# Fitting a minibinder to a clostridial methyltransferase

The target was methylated-DNA--protein-cysteine methyltransferase from Clostridia, a DNA repair protein. Its site consisted of helices and adjoining loops, with hydrophobic side chains set among charged ones. All structures and outcomes here were computed, and none was checked by experiment.

Target sequence: MNTKFKSYYNSPLGKIIIVTDNASVCGVYFDNQKYMPENLEDYEINDNILAINEVKNWLDKYFEGKNPSVKKLSIKLIGSEFKLLVWSVLKTIPYGKTLTYGEIAQMLSKKMNKEKMSARAVGSAVGHNPISIIIPCHRVLGKNNKITGYAGGIDKKIELLKLEGINVNN

Starting binder sequence: MSLEEQIEAVSELMKETLRAVEVVVEKIISNPEGSPRRKRAERTLDKLIDIWFRLERIKRDLERRLAAQ

The predicted pose of the binder on its target:
Amino acid sequence: MNTKFKSYYNSPLGKIIIVTDNASVCGVYFDNQKYMPENLEDYEINDNILAINEVKNWLDKYFEGKNPSVKKLSIKLIGSEFKLLVWSVLKTIPYGKTLTYGEIAQMLSKKMNKEKMSARAVGSAVGHNPISIIIPCHRVLGKNNKITGYAGGIDKKIELLKLEGINVNN
Amino acid sequence: MSLEEQIEAVSELMKETLRAVEVVVEKIISNPEGSPRRKRAERTLDKLIDIWFRLERIKRDLERRLAAQ
Repeated sequence: MNTKFKSYYNSPLGKIIIVTDNASVCGVYFDNQKYMPENLEDYEINDNILAINEVKNWLDKYFEGKNPSVKKLSIKLIGSEFKLLVWSVLKTIPYGKTLTYGEIAQMLSKKMNKEKMSARAVGSAVGHNPISIIIPCHRVLGKNNKITGYAGGIDKKIELLKLEGINVNN
Repeated sequence: MSLEEQIEAVSELMKETLRAVEVVVEKIISNPEGSPRRKRAERTLDKLIDIWFRLERIKRDLERRLAAQ
């Protein structure tokens, strides 16, 4: 029912696609990343939507090496109840800090055990983050602080972490 | 209250629950492992997660009932 709109943003790491339902941004994707909407080509381009322009201004400040607040952004997350829970944890990871997949799984462990969900489900939820950078899945590392994957590619994750003052081994 | 209004009310409670999860997880991250503040936050998180999944089940039931009208 809701018409989707898109706009493009040229970042130092390549083209970013911003998706909105007119009121809220529901997607931020690196071009050619994993798990992009299949019908993205059908979305109408509209560069005059307030929610999109607020995200673009936020991205400007972020790529300048600043830590802009996400509180003024109009963001809408759509996903399973488990994904929404994991993404809420991701939102808490401070700029320049990281968590491991294991630490996230530990926080959720009673529910995961009760529902017989695997630790792999945390990794899948992190990887399906629909709002790159703003919901900071790039701040999640594997065991021994190693990079194990990123929907936009490991090179982009390394560069995002470097921008935030975090040097990691790949 | 109509089914639509009940679904909307549950959806608002679910949004509030996730906001509370975010606050509590921040307290967990900000405090040392084993500290009393972190342990309290971890217990609160367990309760919030239980509430979250109970509300989701209620919402699914209401949505099924609405679709059956």

The binder had 69 residues and met the site with two helices. Below, residues numbered 70 or higher belong to the target, and the rest to the binder.

## 1. A9I/S11G/W52F

Binder Trp52, on helix 2, touched target Glu81 and Leu84 and hydrogen-bonded to the Glu81 backbone. Ala9 and Ser11, on helix 1, had no lasting contacts. Predicted binding went up, and this mutant became the running best.

Phe52 kept the Glu81 packing without the hydrogen bond, Ile49 gained Lys110, and Ile9 and Gly11 stayed unengaged. The smaller ring may have fitted more easily, but the contacts did not clearly explain the gain.

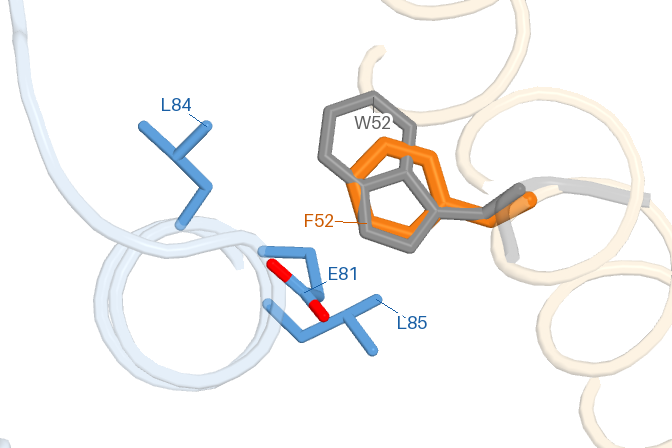
W52F is shown with the old side chain gray, the new one orange, and target Glu81, Leu84 and Leu85 blue. In every panel, a dashed line is a polar contact in that particular model; the description keeps to bonds found in a majority of the models.

## 2. L45V/D46N/D50M

On helix 2, Leu45 rested against Met107, Asp46 hydrogen-bonded to the Lys111 backbone, and Asp50 grazed Met112 and Asn113. The predicted consequence for complex formation was a large loss.

Val45 scarcely reached Met107, Asn46 traded the hydrogen bond for contact with Lys110, and Met50 found no partner. Helix 2 probably lost both hydrophobic and polar anchoring.

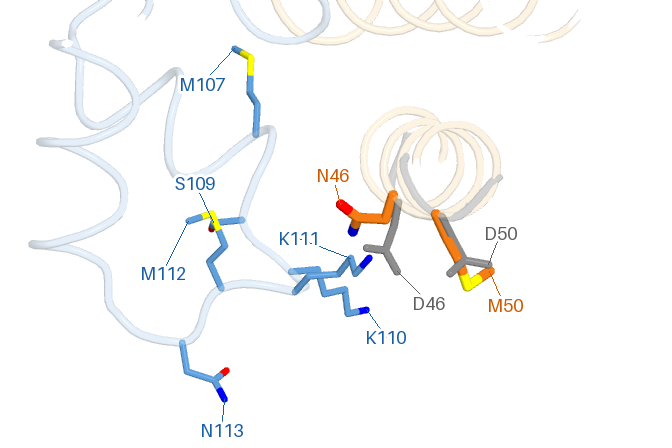
D46N and D50M are shown with target Lys110, Lys111, Met112 and Asn113.

## 3. L18V/E26L/D50T

On helix 1, Leu18 lay against Leu84 and Leu85, and Glu26 against Thr92. Asp50 only brushed Met112 and Asn113. Predicted affinity went up, and these edits were carried forward in the new running best.

Val18 and Leu26 kept the same partners, while Thr50 settled against Met112. Met14, Lys15 and Ile29 gained Glu81, Leu84 and Pro94, respectively, although Glu22 and Ile29 shed other contacts. Replacing carboxylates with less polar groups may have eased packing, but no edit could be credited alone.

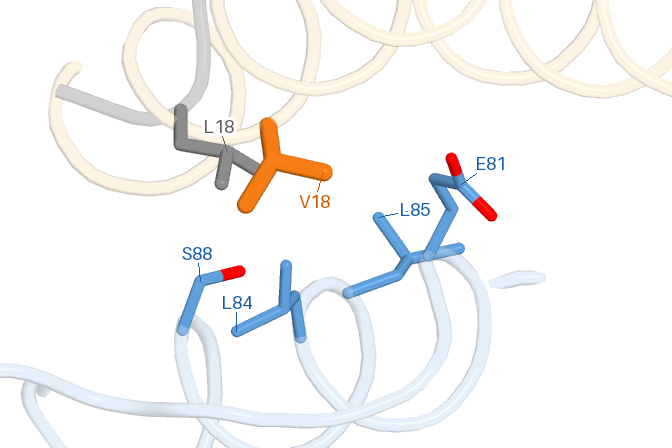
L18V is shown with target Glu81, Leu84, Leu85 and Ser88.

## 4. K27I/I28K/L45F

Lys27 and Ile28, on helix 1, had no regular target partners, while Leu45 touched Met107. In modelled binding, this mutant fell far short of the running best.

None of the new side chains engaged the target, and Asp46 lost its bond to Lys111. The rigid phenyl ring perhaps could not fit where leucine had.

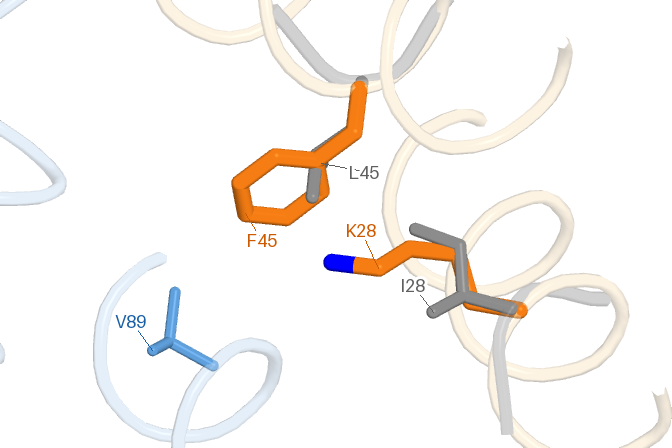
L45F and I28K are shown with target Val89, the old binder overlaid on the new pose.

## 5. V25Q/I49T/F53I

Val25, on helix 1, contacted Val89 and Thr92. On helix 2, Ile49 met Leu85, Leu108 and Lys110, and Phe53 met Phe82, Leu85, Lys110 and Met117. Relative to the running best, the mutant was expected to bind far worse.

Gln25 kept only Val89, Thr49 kept only Leu108, and Ile53 moved to Met112. A new hydrogen bond from Thr49 to the Leu108 backbone apparently could not repay the lost hydrophobic packing.

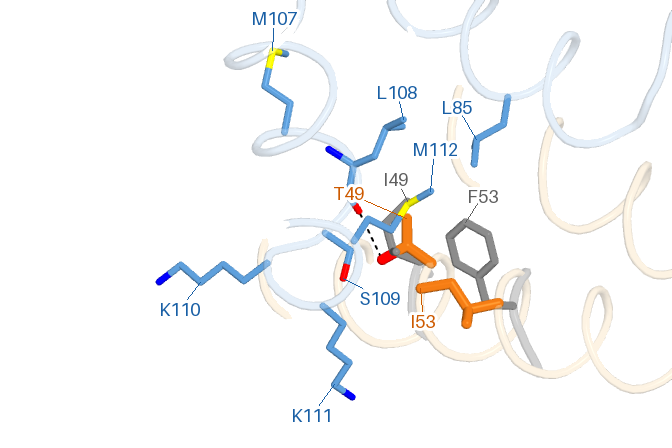
F53I and I49T are shown with target Leu85, Leu108, Lys110 and Met112.

## 6. V25R/R37E/D46N

Val25 sat against Val89 and Thr92, Arg37 on helix 2 was unengaged, and Asp46 hydrogen-bonded to the backbone of Lys111 and Met112. Computed binding dropped sharply.

The binder could not be placed reliably, leaving its contacts unknown. A long, charged arginine plausibly did not suit the nonpolar surface at Val89.

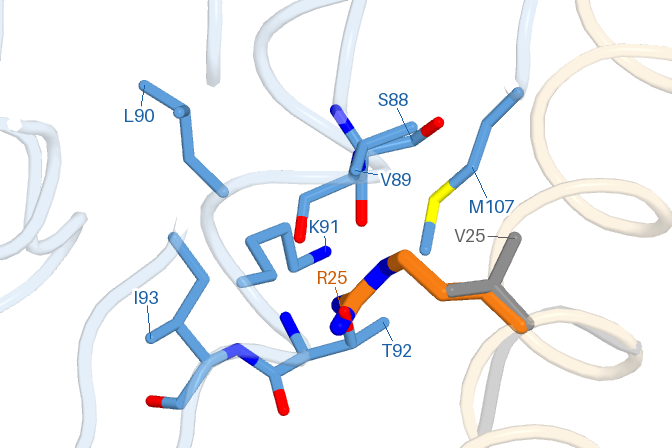
V25R is overlaid on the earlier pose with target Val89, Thr92 and Met107.

## 7. V18E/L26H/F52L

Val18 touched Leu84 and Leu85, Leu26 touched Thr92, and Phe52 covered Glu81, Phe82 and Leu85. For complex formation, the prediction was a heavy loss.

No dependable arrangement emerged. Burying glutamate against leucines would be costly, and removing the ring may have compounded this.

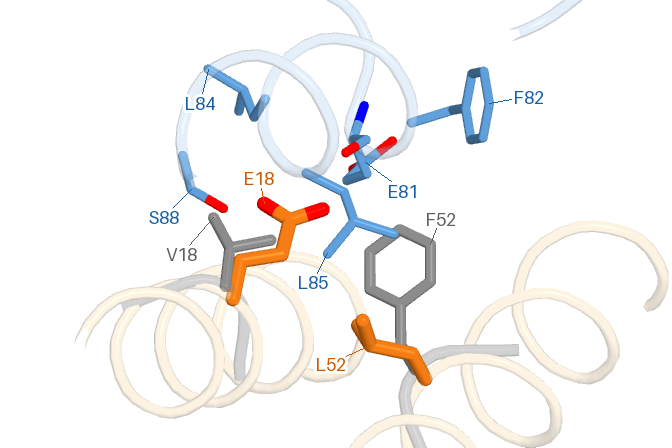
V18E and F52L are overlaid on the earlier pose with target Phe82, Leu84 and Leu85.

## 8. V21F/E22W/L45Y

On helix 1, Val21 contacted Leu85 and Glu22 formed a salt bridge with Lys91. Leu45 met Met107. Predicted affinity fell steeply.

The binder's position was uncertain. Three bulky aromatics probably crowded the interface, and tryptophan could not supply the salt bridge.

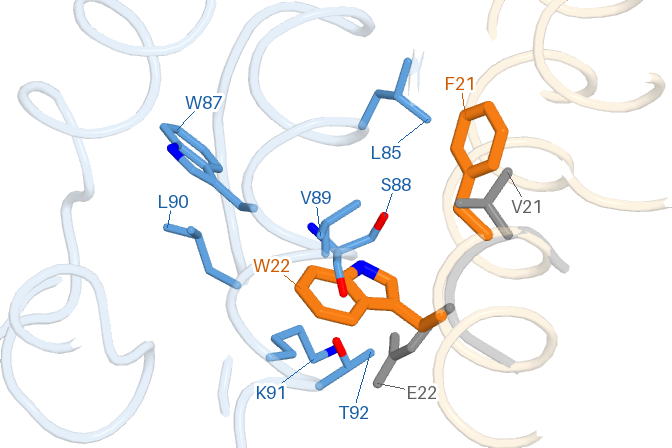
E22W and V21F are overlaid on the earlier pose with target Leu85, Ser88 and Lys91.

## 9. L26D/I29V/K47L

Leu26 and Ile29 shared Thr92, Ile29 also reached Pro94, and Lys47 on helix 2 skimmed Met112. The mutant's predicted binding greatly underperformed the running best.

Asp26 and Leu47 held no contacts, Val29 only grazed Lys91 and Thr92, and the binder shifted. This end of helix 1 seemingly benefited from larger nonpolar side chains.

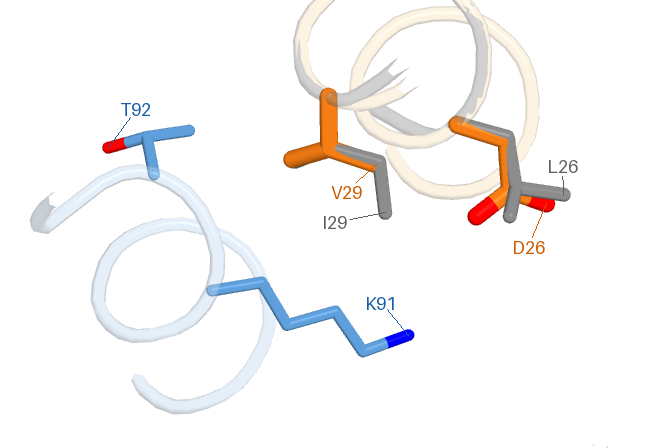
I29V and L26D are shown with target Lys91 and Thr92, the old binder overlaid on the new pose.

## 10. V18M/L45I/F53M

Val18 met Leu84 and Leu85, Leu45 met Met107, and Phe53 nestled among Phe82, Leu85, Lys110 and Met117. Against the running best, much weaker binding was predicted.

Met18 kept its partners, but Ile45 hardly reached Met107 and Met53 turned to Lys111 and Met112. All three remained hydrophobic, suggesting that shape mattered too.

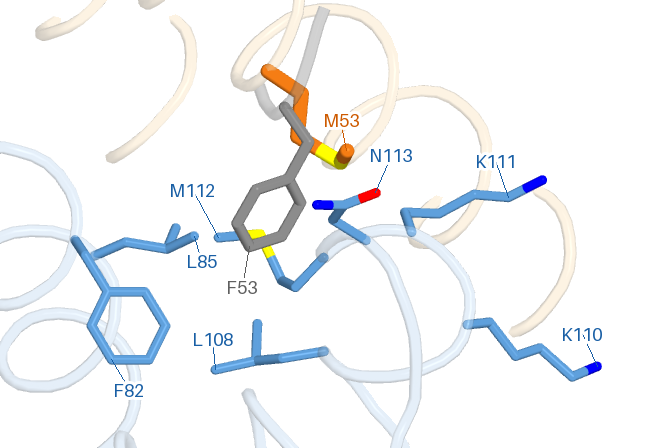
F53M is shown with target Phe82, Leu85, Lys111 and Met112.

## 11. K15R/E22Q/I29Q

Along helix 1, Lys15 leaned on Leu84, Glu22 paired with Lys91, and Ile29 touched Thr92 and Pro94. Modelled binding went far down.

In a shifted pose, Arg15 formed a salt bridge with Glu81 and Gln29 hydrogen-bonded to the Lys91 backbone, while Gln22 merely brushed Leu84 and Ser88. These polar gains probably could not offset losing the original salt bridge and some packing on Leu85 and Val89.

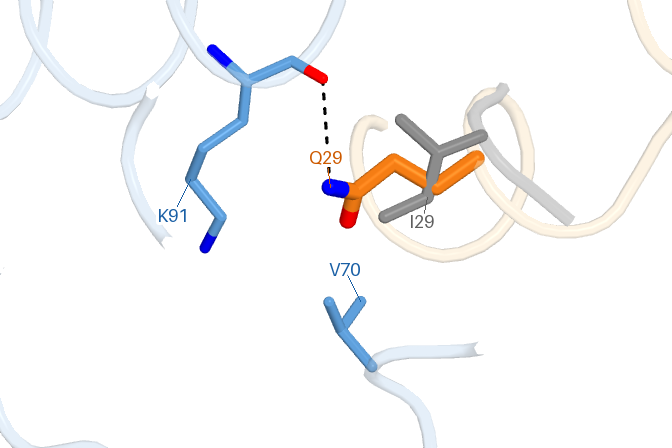
I29Q is shown with target Val70 and Lys91, the old binder overlaid on the new pose.

## 12. K15R/V21I/F52K

Lys15 contacted Leu84, Val21 contacted Leu85, and Phe52 lay across Glu81, Phe82 and Leu85. The computed effect on complex formation was a large loss.

Lys52 formed a salt bridge with Glu81 and Ile21 kept Leu85, but Arg15 disengaged and Val18 left its leucines as the binder moved. The charge pair seemed a poor substitute for ring packing.

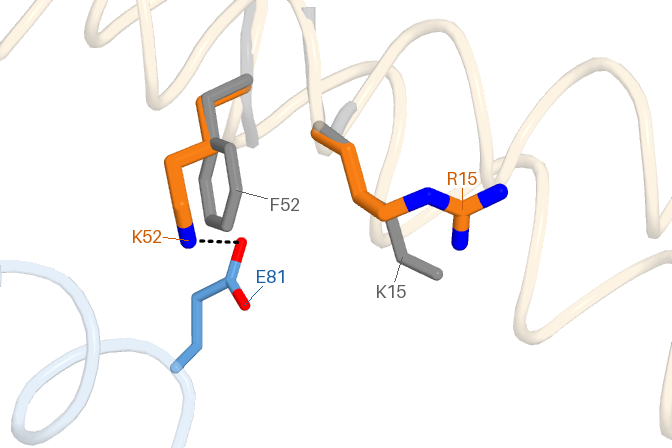
F52K and K15R are shown with target Glu81, the old binder overlaid on the new pose.

## 13. E22H/D46F/F52Y

Glu22 paired with Lys91, Asp46 held the backbone of Lys111 and Met112, and Phe52 touched Glu81, Phe82 and Leu85. Predicted affinity declined greatly.

No trustworthy pose was found. A phenyl side chain cannot accept aspartate's hydrogen bonds, which may have contributed, as may the lost charge at 22 or the added hydroxyl at 52.

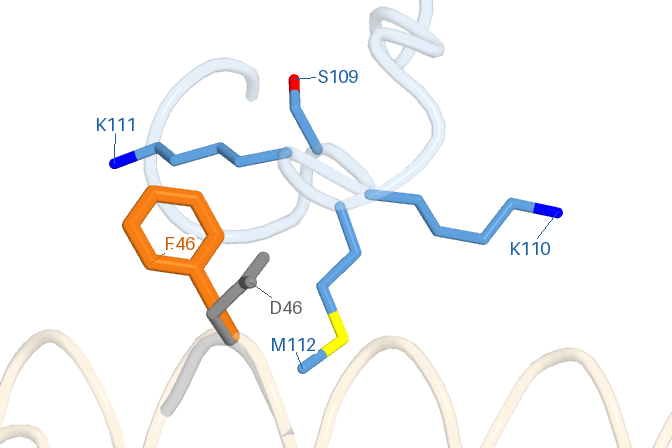
D46F is overlaid on the earlier pose with target Lys110, Lys111 and Met112.

## 14. K15V/D46H/F53D

Lys15 touched Leu84, Asp46 bonded to the backbone of Lys111 and Met112, and Phe53 contacted Phe82, Leu85, Lys110 and Met117. In predicted binding, the mutant underperformed the running best.

Val15 grazed Leu84, His46 touched Lys111 without hydrogen bonding, and Asp53 exchanged the ring's packing for a salt bridge with Lys114. That bridge may have partly cushioned the losses.

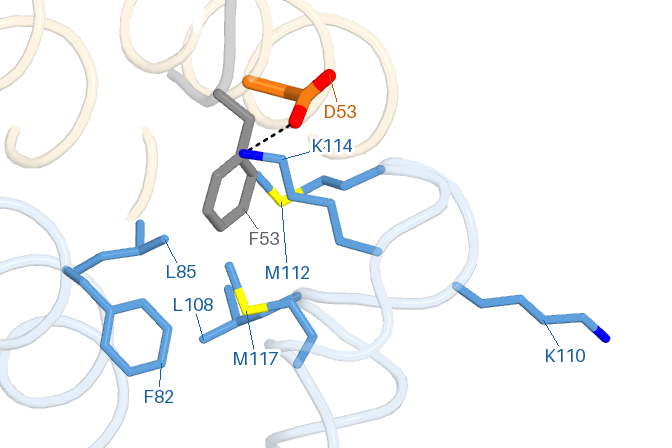
F53D is shown with target Phe82, Leu85, Lys114 and Met117.

## 15. V18A/E22N/E56N

Val18 rested on Leu84 and Leu85, Glu22 paired with Lys91, and Glu56 on helix 2 had no stable partner. The mutant was expected to bind far worse than the running best.

Ala18 kept the leucines and made a backbone hydrogen bond to Ser88, while Asn22 hydrogen-bonded to Lys91. However, the pose changed, taking Val25 off Val89, and Leu26 and Ile29 off Thr92. The shorter side chains may have drawn helix 1 out of position.

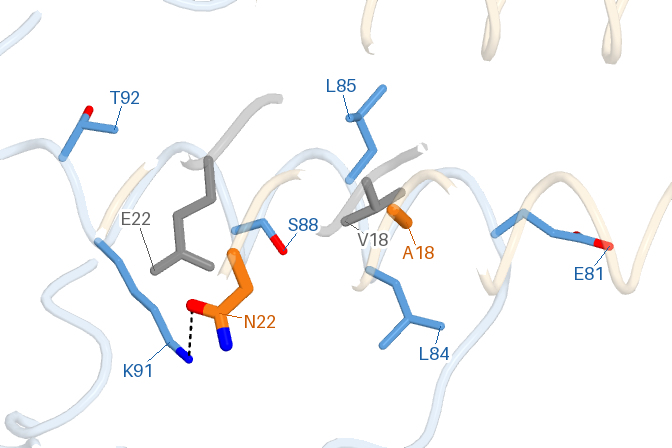
V18A and E22N are shown with target Leu84, Leu85, Ser88 and Lys91.

## 16. E22S/F52D/F53M

Glu22 bridged to Lys91, while Phe52 and Phe53 both covered Phe82 and Leu85. Predicted binding went down sharply.

The complex could not be modelled with confidence. Losing both rings and the salt bridge was the likely cause, perhaps worsened by repulsion between Asp52 and Glu81.

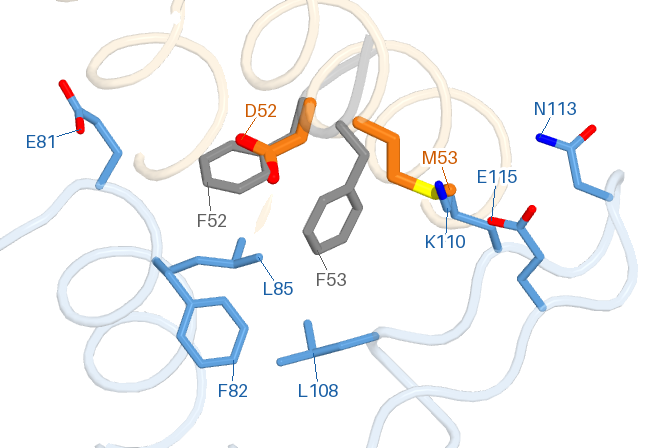
F53M and F52D are overlaid on the earlier pose with target Glu81, Phe82 and Leu85.

## What this target wanted from a binder

The best design overall was mutant 3, carrying A9I/S11G/L18V/E26L/D50T/W52F. It had a confidently modelled interface and was predicted to bind better than the start.

Final binder sequence: MSLEEQIEIVGELMKETVRAVEVVVLKIISNPEGSPRRKRAERTLDKLITIFFRLERIKRDLERRLAAQ

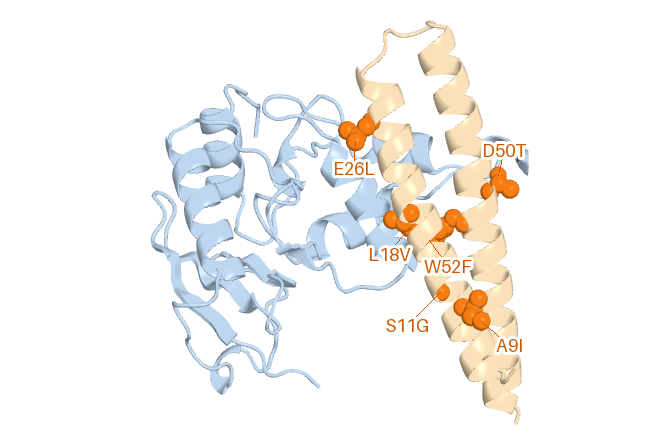
The final complex is shown with the target pale blue, the binder pale orange, and side chains that differ from the start as orange spheres.

Because edits always came in threes, preferences at single positions remained inferences. On helix 1, the predictions favored compact hydrophobic residues (Val18, Val21 and Val25) over target Leu84, Leu85 and Val89, and larger ones (Leu26 and Ile29) toward Thr92 and Pro94. On helix 2, they favored Leu45 against Met107, Ile49 against Leu85 and Leu108, Thr50 against Met112, and phenylalanines at 52 and 53 over Phe82 and Leu85. Acidic residues supplied the polar anchors, with Glu22 pairing with Lys91 and Asp46 holding the backbone of Lys111 and Met112.

The predictions argued against putting charge on the hydrophobic face, crowding it with new aromatics, reshaping Leu45, replacing either acidic anchor, or trading nonpolar packing for a new hydrogen bond or salt bridge.